The target was a response regulator from Mucilaginibacter.

Target sequence: MKRILLISTDATVQELLCANSSLLNAEVEVNECTQDLLQKIKQHKPDVLVIDFILNDENGGGLCHQVKSDPQLRDLPIVLLSEYTTIDRIATKFGCDAIVNKPTDVQHLAAAIINLLQPHHAH

Starting nanobody, numbered sequentially along the chain: QVQLQESGGGLVQAGGSLRLSCKASGITSSILLTTWYRQAPGKERELVALIFDDGSTITVDSVKGRFTISRDNVQNTVYLEMNNLKPEDTAVYYCNAWDLARTANYWGQGTQVTVSS

Predicted starting complex, target first:
Amino acid sequence: MKRILLISTDATVQELLCANSSLLNAEVEVNECTQDLLQKIKQHKPDVLVIDFILNDENGGGLCHQVKSDPQLRDLPIVLLSEYTTIDRIATKFGCDAIVNKPTDVQHLAAAIINLLQPHHAH
Amino acid sequence: QVQLQESGGGLVQAGGSLRLSCKASGITSSILLTTWYRQAPGKERELVALIFDDGSTITVDSVKGRFTISRDNVQNTVYLEMNNLKPEDTAVYYCNAWDLARTANYWGQGTQVTVSS
């Protein structure tokens, strides 16, 4: 069973992923706090990270860059969630593997996650 | 490193205007984005507006049309122009800079904005 770590305070996205965890064949863990995030990721070893760009005390693009800069985590697939298409232009600077724009539905979000969980993207 | 100094806060009547400034000093060449946050008493900090190194901007819906973020690259200063202020805009406003090369956030100490009815 795959493990999804969601970093978001957006209740709609949390509900969308948690209510559809069986469709994803995945266990969903929600985290709203970014303190010690790299240490938490290394300990929990998720298969995919889903990060909201808007967080209370940090931007999710910066967190994505931080994760990808860590040699132990650089291959961890990351979906960046944003309600601002402006982010799409600079996604490569953050290093995320996919962007899903909000508002979204289960089809689009699941497709992005499932694509990254395929064996050739999981490494 | 980068140091940020906010200024321009104060007391204003509802409907009034303020312009906040966030002056950056130090090595600023790798700052990718600068963000204004605000925190009202007893509430979580929330994003208000941001500006990228290429000049593109994002403003959240709750202040869209009233607040404008801009930058003066000569002065290394990011502005938040706040118009038609409301009591719910009362908060400490913080400036944040994200430095790509250092993979780090830098924060100012904040400036108080108080909107009286």

All structures and binding effects described here were predicted by computation, and none was measured in a lab.

## Candidate 1: D53G

In the starting nanobody, Asp53 of CDR2 formed a salt bridge with the target's Lys93. Replacing it with glycine was computed to be unfavorable, and the complex could not be modelled with confidence. Glycine has no side chain to pair with lysine, so the lost charge was a likely cause, though a more flexible loop may also have contributed.

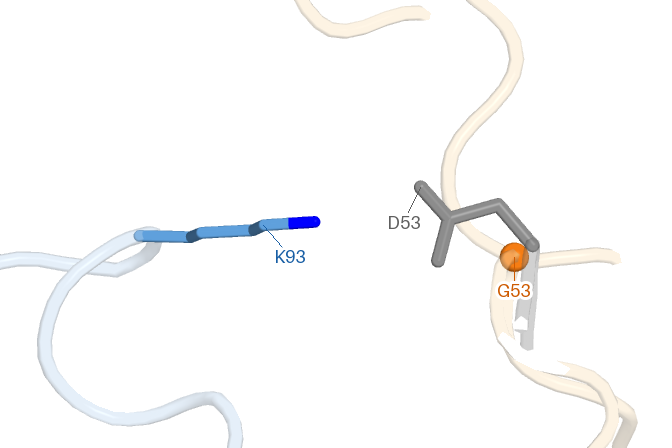
D53G near the target's Lys93, overlaid on the earlier design's pose, with the old side chain gray, the new residue orange and the target blue. Dashes in these pictures mark polar contacts in a single prediction; the discussion ignores those that don't recur across predictions.

## Candidate 2: D54Y

The next CDR2 residue, Asp54, made its own salt bridge, with the target's Arg89. With tyrosine here, predicted binding was essentially unchanged, and the mutation was not kept. No reliable pose emerged, so it was unclear whether the ring made up for the missing charge or the bridge had contributed little.

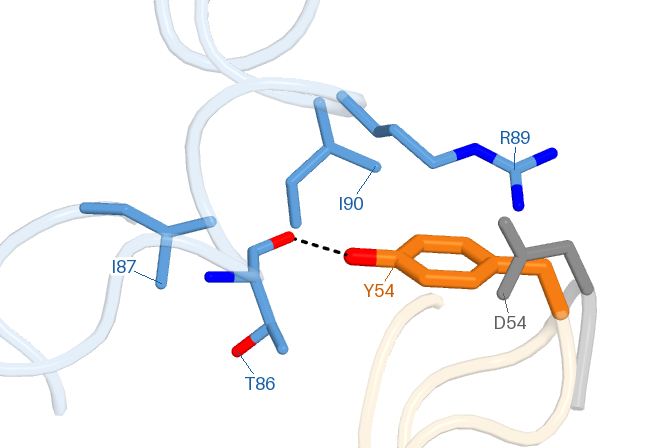
D54Y with target residues Thr86, Ile87, Arg89 and Ile90.

## Candidate 3: T103G

Thr103 in CDR3 hydrogen-bonded to the target's His65 and lay against both His65 and Gln66. The glycine variant was expected to bind about as well as the starting design, which stayed in place. Gly103 only grazed His65. Since losing the side chain cost so little, threonine's contacts may have been offset by some penalty for fitting it there.

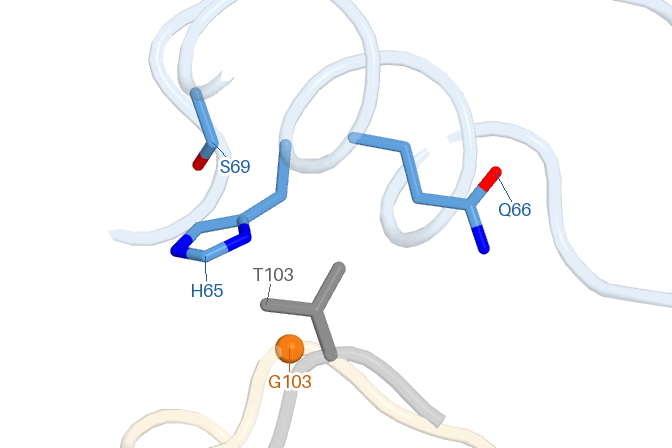
T103G beside His65, Gln66 and Ser69 of the target.

## Candidate 4: L33K

This mutation put lysine in place of CDR1's Leu33, which rested against the target's Phe94. Predicted binding was weaker, and the placement of the nanobody became uncertain. One plausible reason was the cost of partly burying a positive charge on a surface that already carried Lys93 nearby.

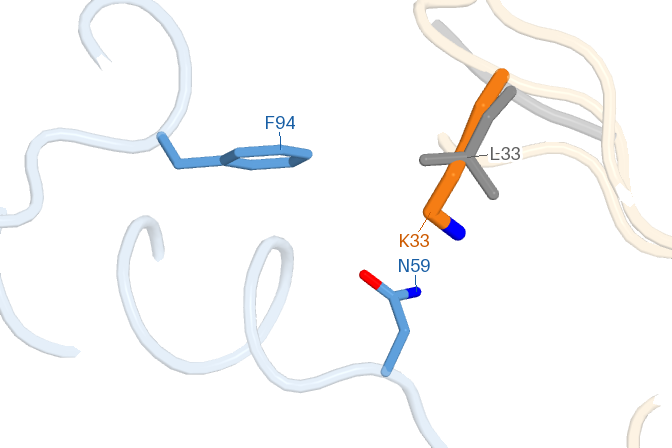
L33K with the target's Asn59 and Phe94.

## Candidate 5: D53I

Here Asp53, the nanobody's salt-bridge partner for target Lys93, became isoleucine. The result was expected to be a weaker binder, and it had no trustworthy pose. Isoleucine supplies bulk and is far less flexible than glycine, yet both lost ground. That pointed to the missing carboxylate as the shared problem.

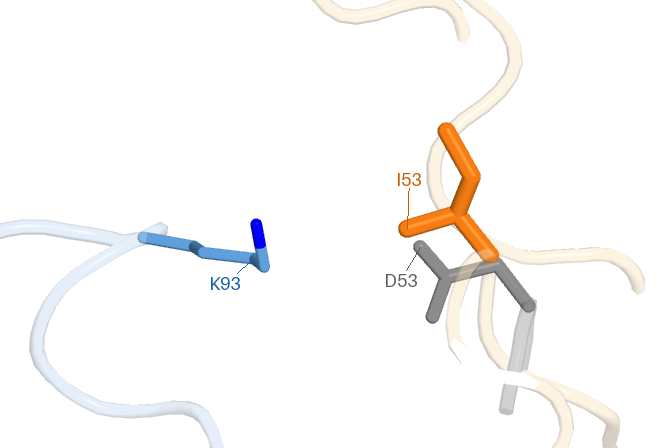
D53I next to the target's Lys93.

## Candidate 6: N105T

Asn105 in CDR3, which hydrogen-bonded to the target's Glu58, was changed to threonine. The swap was computed to be unfavorable and left the binding geometry unresolved. Threonine can also donate a hydrogen bond, but its hydroxyl sits closer to the backbone than asparagine's amide nitrogen and may have fallen short of the glutamate.

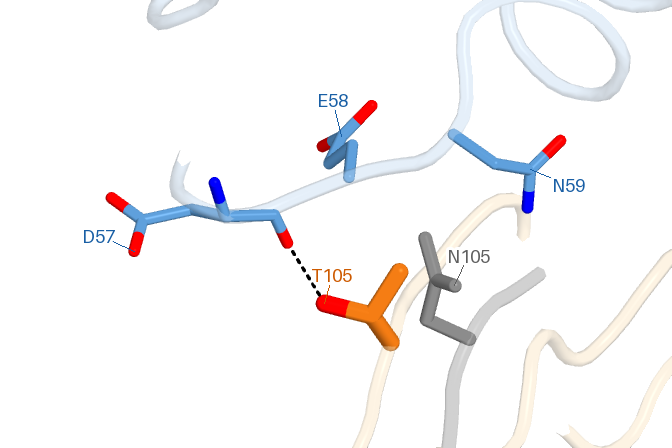
N105T alongside target residues Asp57, Glu58 and Asn59.

## Candidate 7: L32R

Leu32 of CDR1 packed against the target's Lys93 and Phe94. With arginine in its place, predicted binding was weaker than for the starting design. The model gave no dependable arrangement to inspect, but a positive group beside Lys93 would probably be repelled, and leucine's compact nonpolar shape was gone too.

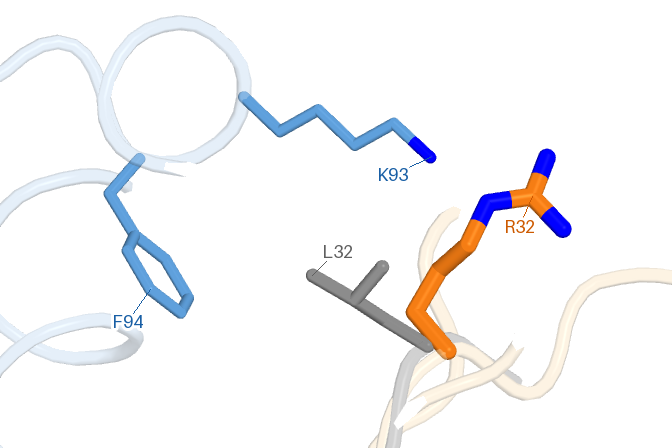
L32R overlaid on the earlier design's pose, with the target's Lys93 and Phe94.

## Candidate 8: N105Y

Tyrosine was tried next at the nanobody's Asn105, the hydrogen-bond partner of target Glu58. This candidate was expected to be a weaker binder, and its docking was uncertain. Tyrosine holds its hydroxyl at the end of a long, rigid ring. Together with the threonine result, this suggested that the site suited asparagine's size and geometry, and that offering a donor was not enough.

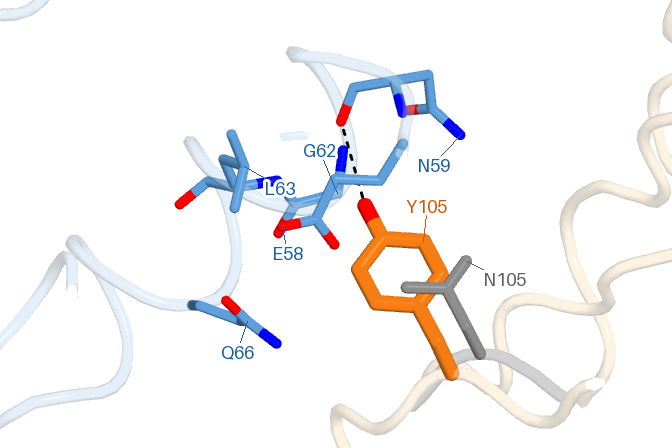
N105Y among the target's Glu58, Asn59, Gly62, Leu63 and Gln66.

## Candidate 9: T103S

Serine removed just a methyl group from Thr103, the CDR3 residue that touched the target's His65 and Gln66 and hydrogen-bonded to the histidine. The mutation was computed to be favorable, making this the best design so far.

Ser103 kept the hydrogen bond to His65 and added a backbone hydrogen bond with Gln66. Dropping the methyl may have let the loop settle more comfortably against the target helix. That would also fit the neutral result for glycine, which shed the methyl but gave up the hydroxyl with it.

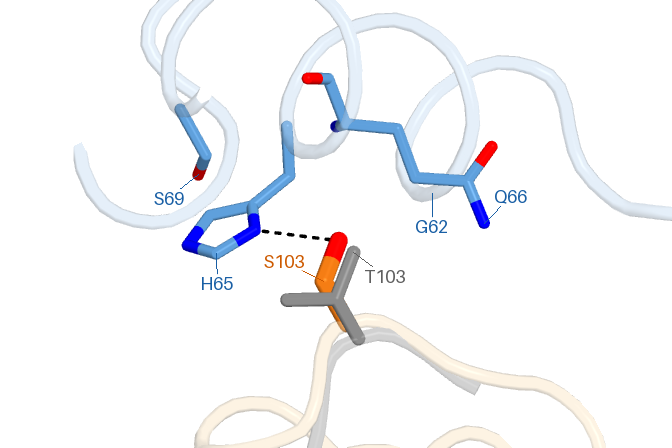
T103S with Gly62, His65, Gln66 and Ser69 of the target.

## Candidate 10: I58L

With T103S carried forward, Ile58 in CDR2 was changed to leucine. The isoleucine had packed against the target's Tyr84 and Thr86. Predicted binding came out weaker than for the best design so far, with no well-defined pose. The two residues have the same size and similar hydrophobicity, so shape was the likely difference. Isoleucine branches closer to the backbone, which may have suited both this patch and the nanobody's own strand.

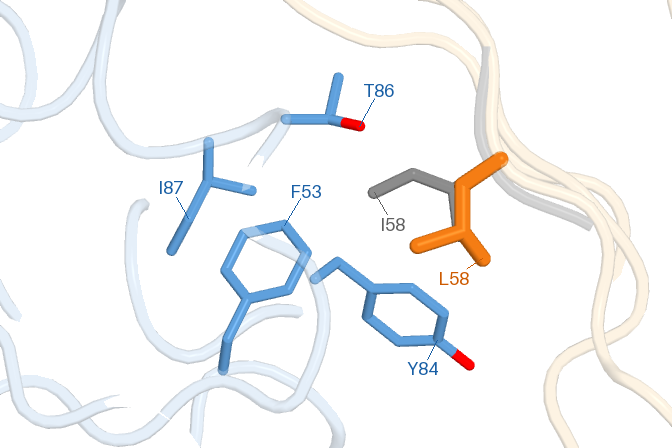
I58L overlaid on the earlier design's pose, near target residues Phe53, Tyr84, Thr86 and Ile87.

## Candidate 11: L100F

Leu100 in CDR3 leaned on the target's His65. Putting phenylalanine there was computed to be unfavorable. The new ring still contacted His65, but the nanobody's Leu32 lost its contact with target Phe94. The larger side chain may have nudged the neighboring loops out of position, spoiling packing elsewhere without gaining a new partner.

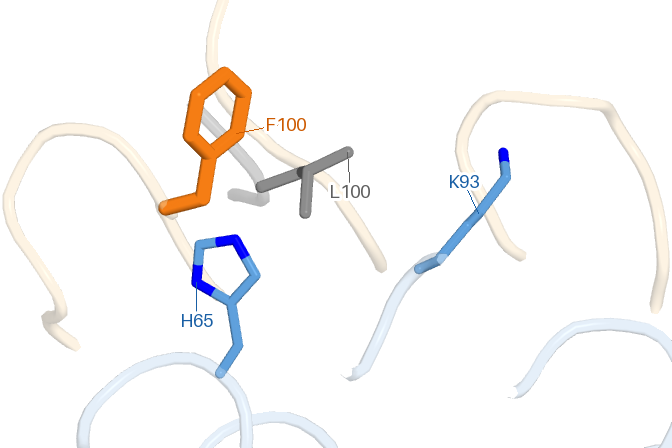
L100F with the target's His65 and Lys93.

## Candidate 12: L100P

The same nanobody leucine, packed against target His65, was then replaced by proline. This variant was expected to be a weaker binder than the T103S design, and its pose could not be pinned down. Proline reaches less far than leucine, restricts the backbone and lacks an amide hydrogen. It could therefore have shortened the contact with His65 and reshaped CDR3.

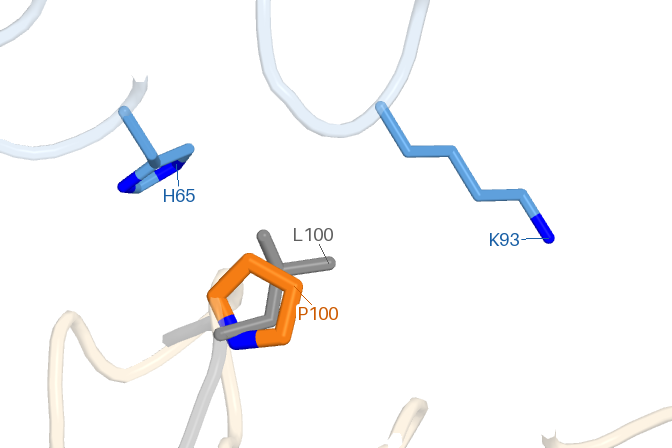
L100P near His65 and Lys93 of the target.

## Candidate 13: L32F

Phenylalanine took the place of CDR1's Leu32, which sat against the target's Lys93 and Phe94. Predicted binding weakened, and no convincing complex was obtained. Unlike arginine, phenylalanine kept the position nonpolar, so charge could not explain both results. Both replacements are larger than leucine, which suggested that room here was limited.

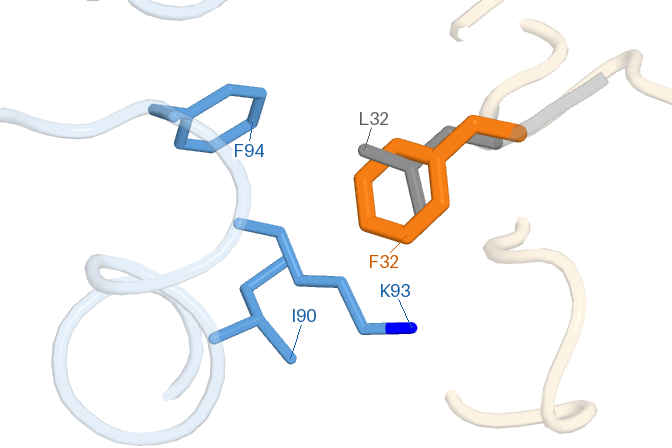
L32F with target residues Ile90, Lys93 and Phe94.

## Candidate 14: L33Q

Leu33, the other CDR1 residue touching target Phe94, was changed to glutamine. Predicted binding was stronger, and L33Q joined T103S in the best design so far.

Gln33 traded the Phe94 contact for a hydrogen bond to the target's Asn59. Elsewhere, the nanobody's Leu100 picked up a contact with target Lys93. Position 33 apparently lay within reach of both nonpolar and polar parts of the target. A neutral amide could use the polar part without the burial cost that lysine's charge may have carried.

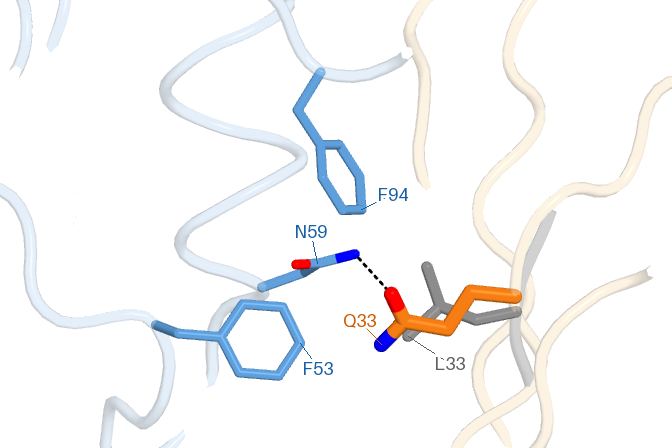
L33Q beside the target's Phe53, Asn59 and Phe94.

## Candidate 15: W98S

In the T103S/L33Q design, Trp98 of CDR3 packed against the target's Gly62, His65, Gln66 and Phe94. Changing it to serine was computed to be strongly unfavorable, the largest setback so far, and the pose was no longer credible. Because Gly62 has no side chain, it leaves room on the helix for a broad ring to lie close. Serine probably left that space empty and removed a central anchor.

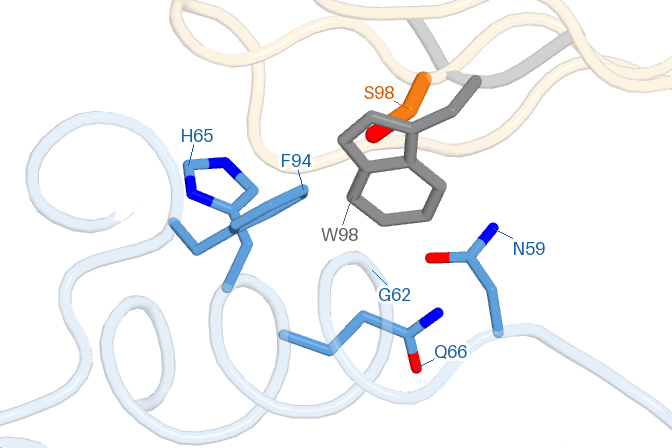
W98S with target residues Asn59, Gly62, His65, Gln66 and Phe94.

## Candidate 16: W98F

Phenylalanine was also tried in place of the nanobody's Trp98, whose ring spanned target Gly62, His65, Gln66 and Phe94. This candidate was expected to be a stronger binder than the T103S/L33Q design, and the mutation was kept.

Phe98 still covered Gly62, His65 and Gln66, but no longer reached Phe94. The contacts alone did not explain the gain. Possibly the smaller ring preserved the packing that serine lacked while fitting with less crowding than tryptophan.

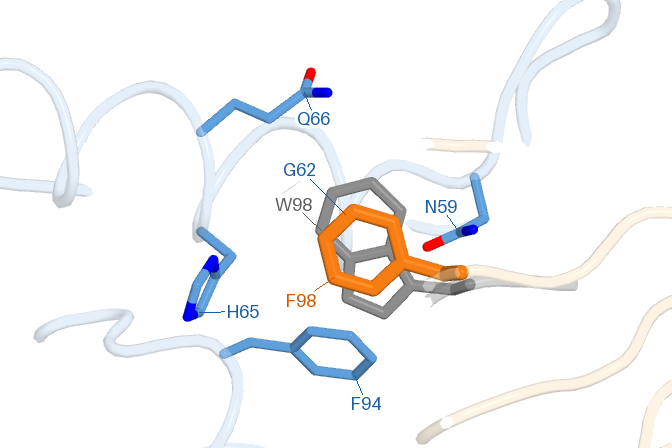
W98F among Asn59, Gly62, His65, Gln66 and Phe94 of the target.

## The final design

The best design overall was L33Q/W98F/T103S. Its predicted binding was much stronger than that of the starting nanobody, and its interface was modelled with confidence.

Final sequence: QVQLQESGGGLVQAGGSLRLSCKASGITSSILQTTWYRQAPGKERELVALIFDDGSTITVDSVKGRFTISRDNVQNTVYLEMNNLKPEDTAVYYCNAFDLARSANYWGQGTQVTVSS

In this model, framework Tyr37 hydrogen-bonded to the backbone of target Asn59. The earlier hydrogen bonds from the nanobody's Gln33, Ser56 and Asn105 were not seen, so explanations resting on those bonds remained tentative.

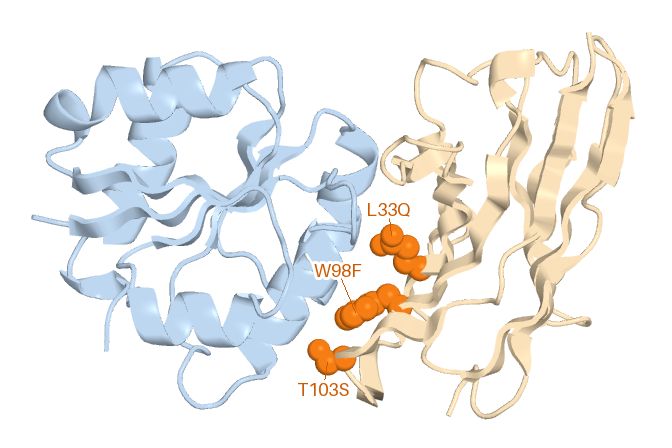
The whole final complex, with the target pale blue, the nanobody pale orange and the side chains changed from the start as orange spheres.

## What the predictions favored

Against the target helix bearing Gly62, His65 and Gln66, the predictions favored a medium-sized aromatic ring at nanobody position 98, leucine at 100 and a small hydroxyl side chain at 103.

The target's nonpolar surface called for well-fitted hydrophobic residues. Nanobody Leu32 met Ile90, Lys93 and Phe94, while Ile58 met Tyr84 and Thr86. The nanobody's Phe52, Leu50 and Leu47 packed around target Phe53, Ile54 and the helix from Thr86 to Phe94, and Glu44 hydrogen-bonded to target Asn56, though none of these was varied.

Among the nanobody's polar positions, the predictions favored an acid at 53 facing target Lys93, and neutral amides at 33 and 105. The Asp54 bridge to target Arg89 appeared more dispensable. They argued against positive charges at 32 or 33, extra bulk at 32, 100 or 105, proline at 100, altered branching at 58 and, above all, shrinking position 98 to a small polar residue.